Design review: a three-helix minibinder against a DUF2141 domain-containing protein

The target is a DUF2141 domain-containing protein from Cellvibrio, and the binder is a minibinder of 64 residues folded as three helices. Every pose and every effect on binding described here is computed by a model, not measured in a laboratory.

Target sequence: MKKYLSFIASTSFLLAAFSPNLSAAELTVDVSNIQQVQGSLYISLYKDEQGFNANTNFVKREKVNVDKNTLQIKLGDLPAGDYALKTYQDVNDNGKLDFNGMLPSEPYGSSSKSKELAPPGFTDAKFTLDSNRTIQIQLLK

Starting design: DEELPTSEEWKDFRAFMRRIFKLAEEGKKNGKEKETQKEIKKLYKNASKKTKLAYRIWKEGFFQ

Structure prediction before any mutation:
């Protein structure tokens, strides 16, 4: 299983010479517009439209304590490719996104550039990870 | 009957969600939130079975 353990490049320039044949890039997420500094932020990373829409087959999911009005979340090294992100803030730490009637009452966002409150499609949220990258997400109220 | 929505059915769901988000924002702006919430529930009740399924999946995705 040693080839499966080569997830992280161990030497920067020598990686070009001796690195595993692994195409990977580091993904970081900067989340802004956090108006209530409390609770937890959930971030989910998806690789395709069906997973993005159905919340299945996510590549990664992280829970981070909200201790600032901006957060930087490091998702680590990932294979190069297309991805999309969903995030929400569980303000009261009850383990879920609260709703008022049919619509969320807690903040959320995605990697879509749209400022509309309605859920985005995968194409609108998609970004390409082909080198180390930071994705900006602004929470929507 | 728990088949996942197709891409076109997800598109229909997003159109429905855009409509109810716009209604909610207008209701808030006009001071008619309770009336608007009732209208939104009625629209959902009359929505297609596939739109209701997509909404349930979308909403439940925030609990995982």
């Amino acid at each position: 299983m040693k080839k499966y353990l080569s997830f992280i490049a161990s030497t920067s320039f020598l990686l070009a010479a001796f690195s595993p044949n692994l195409s990977a890039a580091e993904l970081t997420v900067d989340v802004s517009n956090i108006q209530q500094v409390q609770g937890s932020l959930y971030i989910s990373l998806y690789k395709d439209e069906q997973g993005f829409n159905a919340n299945t087959n996510f590549v990664k999911r992280e829970k981070v304590n909200v201790d600032k009005n901006t957060l930087q979340i490091k998702l680590g090294d990932l294979p190069a490719g297309d991805y999309a992100l969903k995030t929400y803030q569980d303000v009261n730490d009850n383990g879920k996104l609260d709703f008022n009637g049919m619509l969320p009452s807690e903040p959320y966002g995605s990697s879509s550039k749209s400022k509309e409150l309605a859920p985005p499609g995968f194409t609108d949220a998609k970004f390409t990870l082909d080198s180390n990258r930071t994705i900006q997400i602004q929470l929507l109220k | 009957d728990e088949e996942l929505p197709t891409s076109e059915e997800w598109k229909d769901f997003r159109a429905f969600m855009r409509r109810i988000f716009k209604l909610a924002e207008e209701g808030k702006k006009n001071g008619k939130e309770k009336e608007t919430q009732k209208e939104i529930k009625k629209l959902y009740k009359n929505a297609s079975k596939k739109t209701k399924l997509a909404y349930r999946i979308w909403k439940e995705g925030f609990f995982q």

In its predicted pose, the starting design lays helix 1 and helix 3 across a largely greasy surface of the target, with helix 2 touching one edge. Three stretches of the target matter most. The first is a loop running from Lys96 to Pro104, rich in hydrophobic side chains: Leu97, Phe99, Met102 and Leu103. The second is the loop from Glu116 to Gly121, where Leu117, Ala118 and two prolines lie. The third is a short helix with Glu49, Gln50, Asn53 and Ala54. On the binder, Phe21 of helix 1 sits between the first two loops, reaching Leu103, Pro104, Tyr108, Leu117 and Ala118. Trp58 of helix 3 packs against Phe99, Pro104 and Pro119, while Tyr55 covers Met102 and hydrogen-bonds to its backbone. Trp10 and Ile57 lean on the target's short helix. Polar contacts are few, among them Ser7 with Glu49 and a salt bridge from Arg18 to Glu116.

The first variant is Arg18→Lys, in helix 1. The change is predicted to have no effect on binding, in the sense that no clear difference shows, and the starting design remains the running best. Arg18 forms a salt bridge with the target's Glu116; Lys18 keeps it and also rests against Ala118. Both side chains are long and positively charged, which probably explains why either serves beside a glutamate.

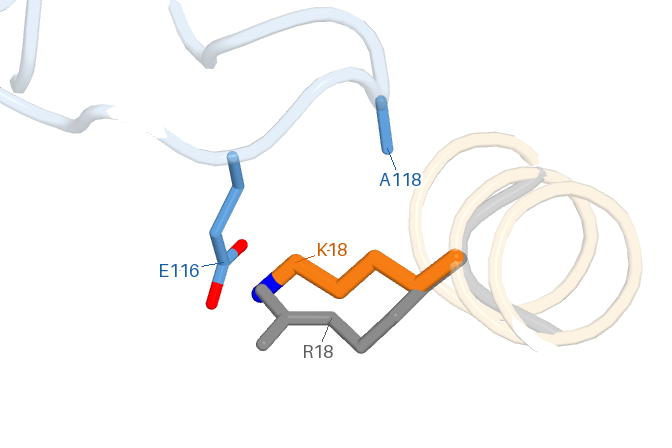
Arg18→Lys near the target's Glu116 and Ala118, with the old side chain in gray, the new one in orange and the target's residues in blue. Dashes in these pictures mark polar contacts in a single prediction; some don't hold up in repeat predictions, and the text doesn't count them.

The next variant is Gln64→Ser, at the binder's last residue. With this change, the binder is predicted to hold the target just as firmly, and the running best is unchanged. The backbone of Gln64 hydrogen-bonds to the target's Arg61, and in the serine variant that contact is gone, with nothing steady in its place. A single polar contact at the loose end of a chain probably contributes little.

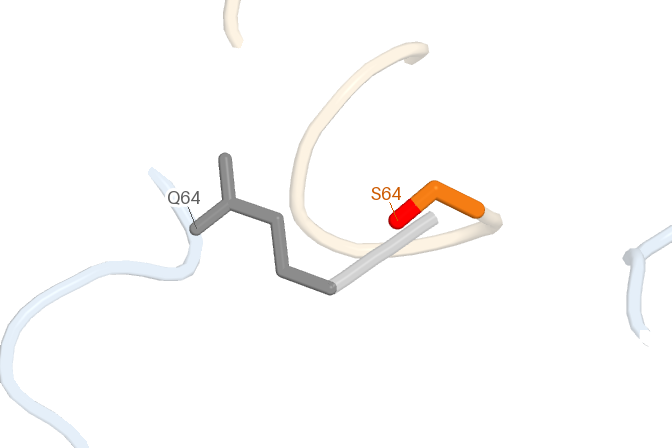
Gln64→Ser, with the old binder laid onto the new pose; no target residue is close enough to be drawn.

Pro5→Ser changes the loop ahead of helix 1. For binding to the target, it is predicted to be neutral, so the starting design still leads. Pro5 has only a glancing contact with the target's Gln50, and Ser5 has no lasting one. With so little contact at stake, a small effect is what one would expect.

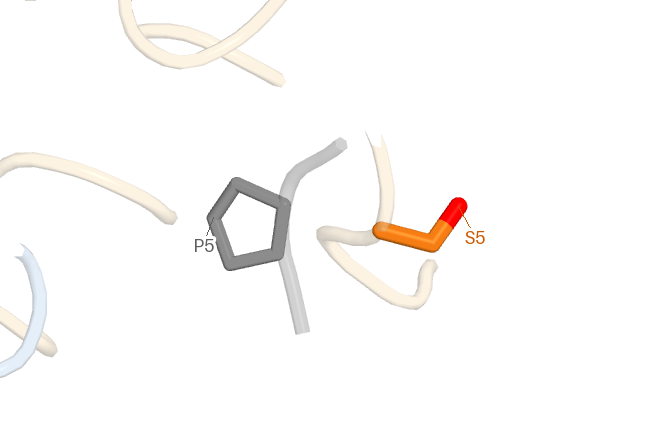
Pro5→Ser in the loop before helix 1; no target residue is close enough to be drawn.

Tyr44→His falls in helix 2, the helix that touches the target least. It is predicted to have no effect on binding, and it is not carried forward. Tyr44 lies against the target's Met102, and His44 does the same. Both rings are flat and aromatic, so either can plausibly cover a methionine.

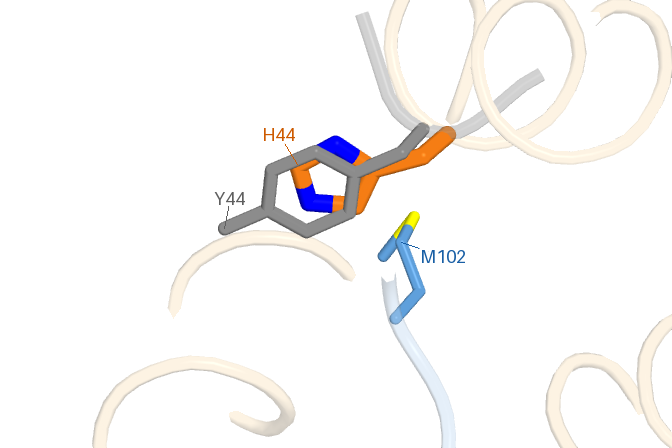
Tyr44→His beside the target's Met102.

Phe62→Val sits near the end of helix 3. With it, the binder is predicted to hold the target just as firmly, and the running best stays put. Phe62 packs on the target's Tyr88, Leu97 and Phe99, and its backbone hydrogen-bonds to Tyr88. Val62 gives all of that up for light touches on Asn55 and Arg61. The contacts alone would suggest a loss, and they do not explain why none is predicted.

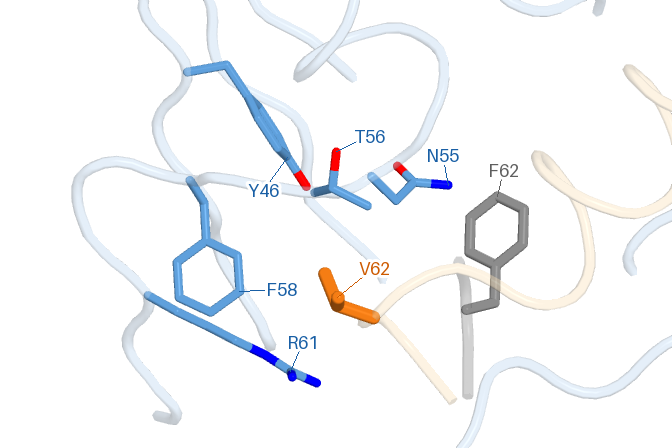
Phe62→Val, with the old binder laid onto the new pose, near the target's Tyr46, Asn55, Thr56, Phe58 and Arg61.

Phe63→Asn is the neighboring position, at the very end of helix 3. For binding to the target, this change is predicted to be beneficial, by a plain margin, and the variant becomes the running best. Phe63 packs on the target's Lys96 and Phe99, whereas Asn63 only grazes Lys96. Elsewhere, the binder's Ile20 now reaches Met102 as well as Leu103. The gain comes despite lost contact at the changed residue; one possible reason is that a small polar side chain suits the surroundings of a charged lysine better than a large greasy ring.

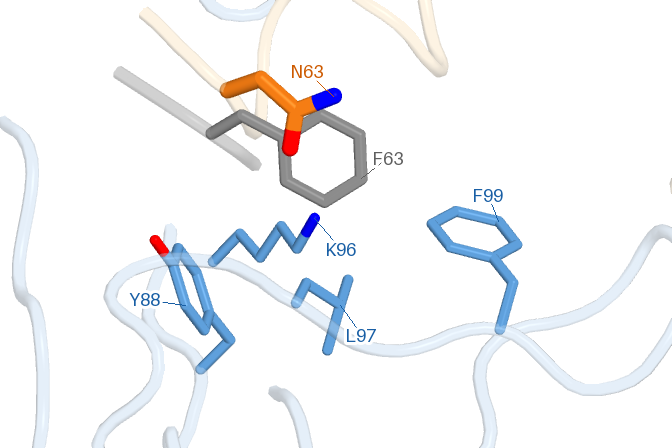
Phe63→Asn near the target's Tyr88, Lys96, Leu97 and Phe99.

Phe16→Tyr + Phe62→Tyr adds a hydroxyl group to two phenylalanines, one in helix 1 and one in helix 3. Together they are predicted to have no effect on binding, so the Asn63 design remains the running best. At position 16, both the old and the new ring pack on the target's Met102. At position 62, Phe now touches Asn55, Tyr88, Leu97 and Phe99, and Tyr keeps all but Phe99. The aromatic rings are retained, which probably accounts for much of the tolerance.

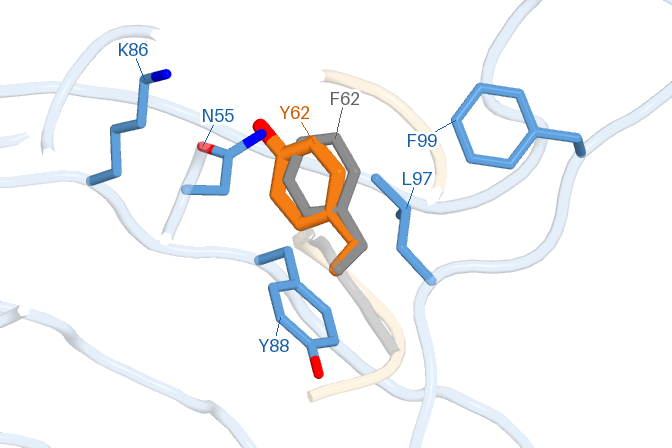
Phe62→Tyr, from the paired variant, near the target's Asn55, Lys86, Tyr88, Leu97 and Phe99.

Phe21→Met alters the residue of helix 1 that sits between the target's two hydrophobic loops. With it, the binder is predicted to hold the target just as firmly, and the change is not kept. Phe21 packs on Leu103, Pro104, Tyr108, Leu117, Ala118 and Pro119; Met21 holds on to Leu103, Leu117, Ala118 and Pro119. Arg18 also regains its salt bridge with Glu116. Methionine is still large and hydrophobic, which may be enough for this greasy pocket.

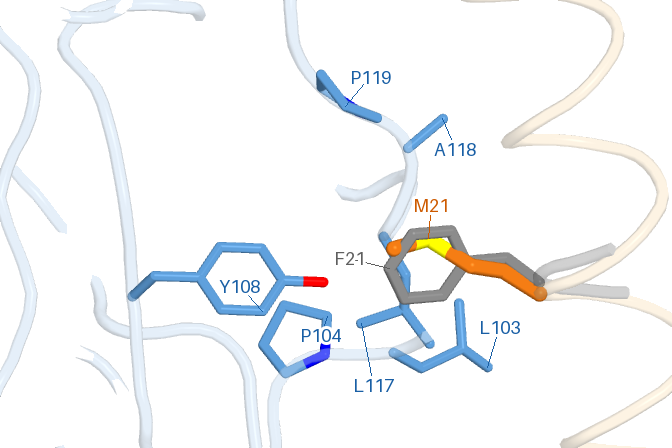
Phe21→Met among the target's Leu103, Pro104, Tyr108, Leu117, Ala118 and Pro119.

Ile20→Thr + Gln37→Ser joins a change in helix 1 to one in helix 2. For binding to the target, the pair is predicted to be neutral, and the running best stands. Ile20 packs on the target's Met102 and Leu103, and Thr20 keeps only Leu103. Gln37 brushes Asn100 and Gly101, and Ser37 reaches neither. Phe21 also loses its contacts with Pro104 and Pro119. From these losses one would have expected a drop in the prediction, so the contacts leave the result unexplained.

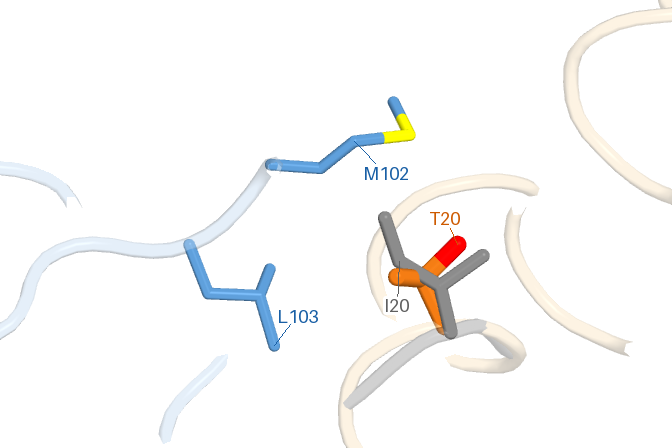
Ile20→Thr, from the paired variant, near the target's Met102 and Leu103.

Leu4→Glu puts a negative charge in the loop before helix 1. It is predicted to have no effect on binding, and the running best is unchanged. Leu4 only skims the target's Gln50, while Glu4 packs on it. Gln50 is itself polar, so an acidic side chain is probably as acceptable beside it as a greasy one.

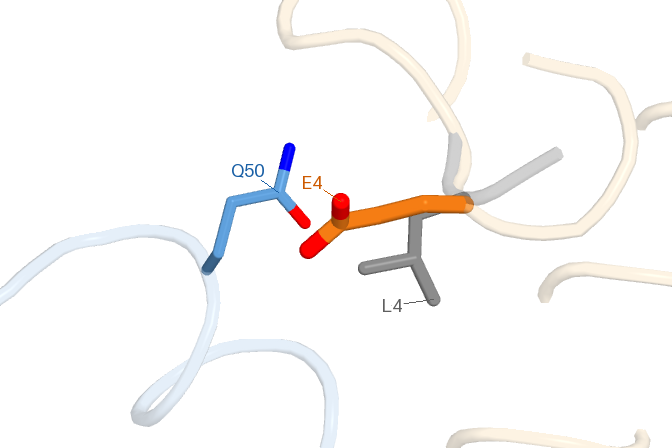
Leu4→Glu beside the target's Gln50.

Ile40→Thr is in helix 2. With this change, the binder is predicted to hold the target just as firmly, and it is not carried forward. Ile40 packs on the target's Met102, and the smaller, more polar Thr40 hardly reaches it. Phe21 also lets go of Pro104. Against that, the backbone of Phe62 hydrogen-bonds to Tyr88, and the side chain of Gln64 does so to the backbone of Asn55. These gains may offset the losses.

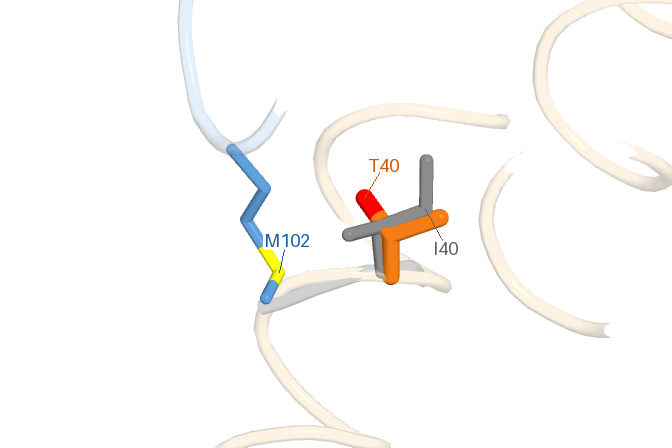
Ile40→Thr near the target's Met102.

Arg14→Tyr lies on the face of helix 1 that looks toward the target's second loop. For binding to the target, it is predicted to be neutral, leaving the running best in place. Arg14 packs on Pro120 and Gly121. Tyr14 keeps both, adds Pro119 and Asn53, and hydrogen-bonds to Asn53. An aromatic ring commonly sits well against proline, but here Ser7 loses its hydrogen bond to Glu49, which may cancel some of the benefit.

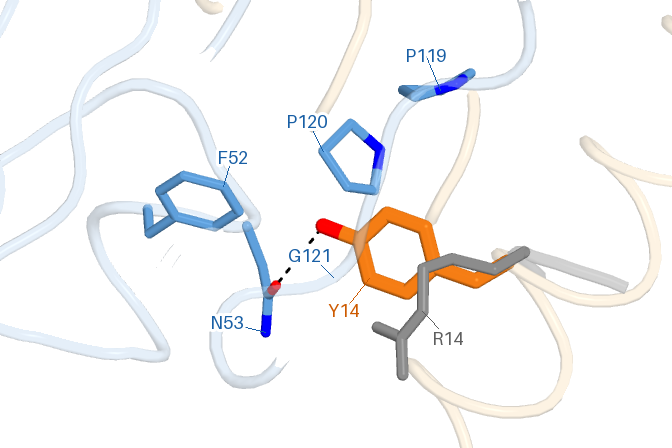
Arg14→Tyr near the target's Phe52, Asn53, Pro119, Pro120 and Gly121.

Trp10→Asn + Ile57→Gly strips two hydrophobic side chains, one from helix 1 and one from helix 3, that both face the target's short helix. The pair is predicted to weaken binding greatly, and the running best is kept. Trp10 packs on Asn53 and Ala54 and hydrogen-bonds to Gln50; Asn10 has only faint contact with Glu49 and Asn53. Ile57 packs on Ala54, which Gly57 scarcely reaches. Hydrogen bonds from Pro5 to Gln50 and from Ser7 to Glu49 vanish too, as does Ile20's contact with Met102. Losing so much hydrophobic surface at once is the likely cause, though the pair cannot show which change costs more.

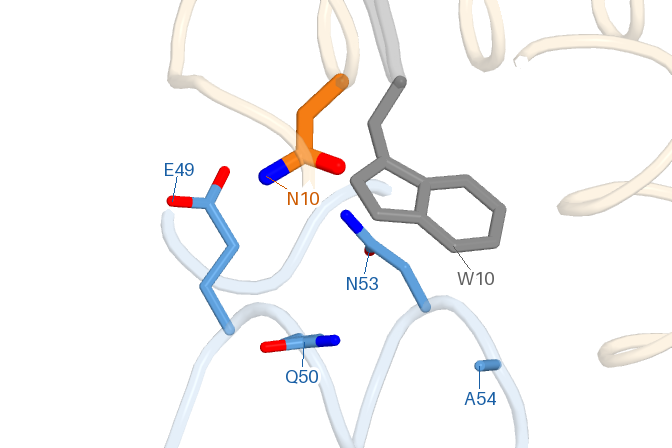
Trp10→Asn, from the paired variant, near the target's Glu49, Gln50, Asn53 and Ala54.

Ile20→Tyr returns to the middle of helix 1. With it, the binder is predicted to hold the target less firmly, by a plain margin, and the running best stays. Ile20 and Tyr20 pack on the same two target residues, Met102 and Leu103, but Phe21 loses Pro119. As the smaller threonine is tolerated here in a pair, the bulk of tyrosine is the likelier problem: it may crowd a space that suits a modest side chain.

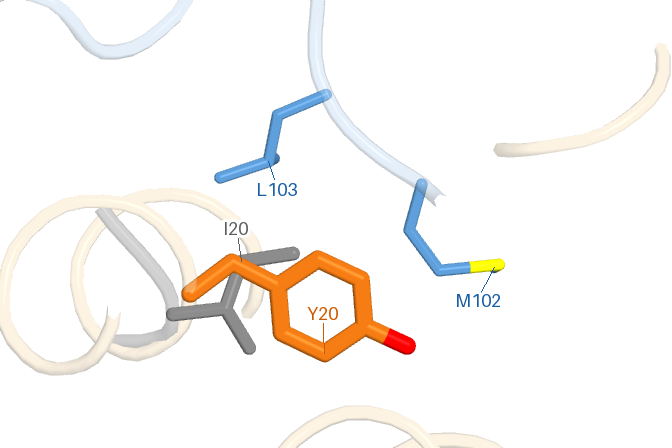
Ile20→Tyr near the target's Met102 and Leu103.

Phe62→Tyr now appears alone, without the change at position 16. For binding to the target, it is predicted to be neutral, and it is not adopted. As in the earlier pair, Tyr62 keeps Asn55, Tyr88 and Leu97 and loses Phe99. The ring is preserved, and the added hydroxyl seems neither to help nor to harm.

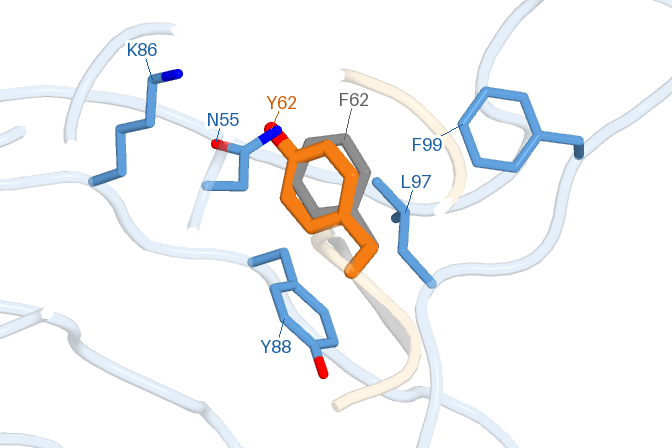
Phe62→Tyr on its own, near the target's Asn55, Lys86, Tyr88, Leu97 and Phe99.

Gln37→Tyr changes helix 2 at the rim of the interface. It is predicted to have no effect on binding, so the running best holds. Gln37 lightly touches Asn100 and Gly101, and Tyr37 touches only Gly101, just as lightly. Even a large aromatic ring finds little to pack on here, which fits the flat result.

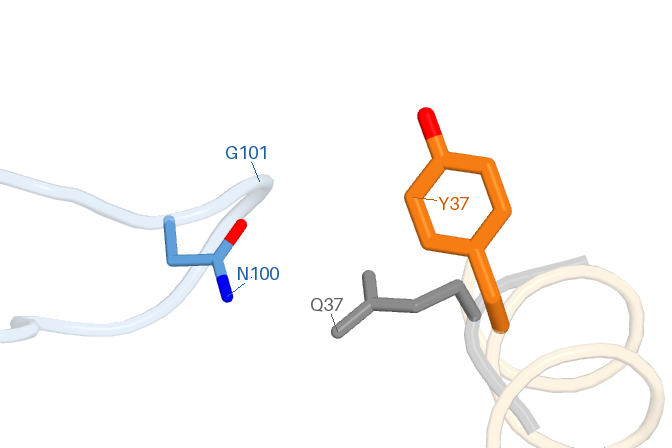
Gln37→Tyr near the target's Asn100 and Gly101.

Lys59→His + Phe62→Ile combines two changes close together in helix 3. With both, the binder is predicted to hold the target more firmly, by a plain margin, and the variant becomes the running best. Lys59 and His59 both pack on Phe99. Ile62 keeps Asn55, Leu97 and Phe99 but drops Tyr88. Elsewhere, Glu25 forms a salt bridge with the target's Lys141, and the side chain of Asn63 hydrogen-bonds to the backbone of Leu97, while the backbone bond from Gln64 to Arg61 is lost. The new polar contacts may explain the gain, but the pair does not reveal which change brings it.

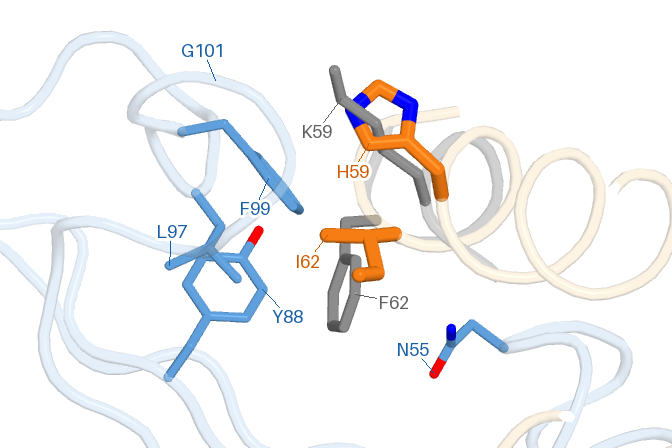
Lys59→His + Phe62→Ile near the target's Asn55, Tyr88, Leu97, Phe99 and Gly101.

This last variant is the overall best: the starting design with Phe63→Asn, Lys59→His and Phe62→Ile. It is predicted to bind far better than the starting design, and its modelled interface is confident, though whether it binds in reality is unknown.

Final design: DEELPTSEEWKDFRAFMRRIFKLAEEGKKNGKEKETQKEIKKLYKNASKKTKLAYRIWHEGINQ

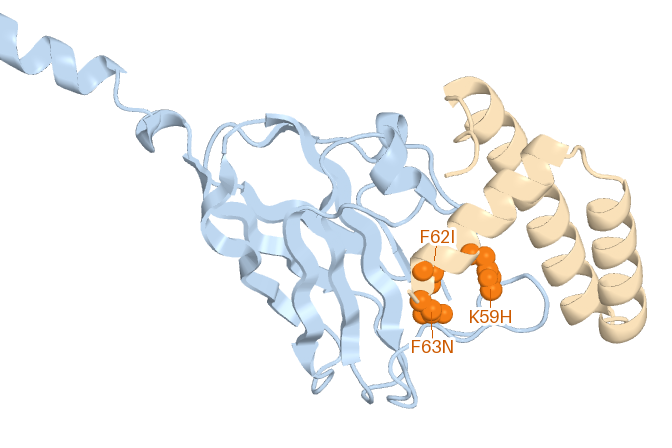
The whole final complex, with the target in pale blue, the binder in pale orange and the side chains that differ from the start as orange spheres.

Taken together, the predictions favor a binder that covers this target's exposed hydrophobic loops with well-fitted greasy side chains and keeps its polar groups for the edges. Trp10 and Ile57 hold the target's short helix around Asn53 and Ala54, and the predictions favor keeping hydrophobic bulk there: removing both is the costliest change seen, although their separate shares are unknown. Position 20, facing Met102 and Leu103, favors a modest side chain. Isoleucine serves well, threonine is tolerated in a pair, and tyrosine is best avoided. Position 21 wants something large and hydrophobic, with phenylalanine and methionine about equal. Tyr55 and Trp58 make extensive contacts with Met102, Phe99 and the prolines, but they are never varied, so their importance is inferred from the pose alone.

The end of helix 3 is where the predicted gains arise. Position 63, close to Lys96, favors small, polar asparagine over phenylalanine. Position 62 accepts valine or tyrosine without clear change, and isoleucine there belongs to an improvement shared with histidine at 59, so neither can be credited alone. An acidic residue at position 25 is well placed for the target's Lys141. Lys28 lies near that same lysine with a like charge, which makes it a reasonable position to vary, though no variant tests it.

Other positions look forgiving. Position 18 accepts either basic residue, position 44 either aromatic ring, and positions 4, 5, 14, 37, 40 and 64 each tolerate the changes tried. Extra contact at such places, as with tyrosine at 14, does not by itself bring a predicted gain. What the predictions warn against is stripping the hydrophobic grip on the short helix, crowding position 20, and assuming that a larger greasy side chain is always better.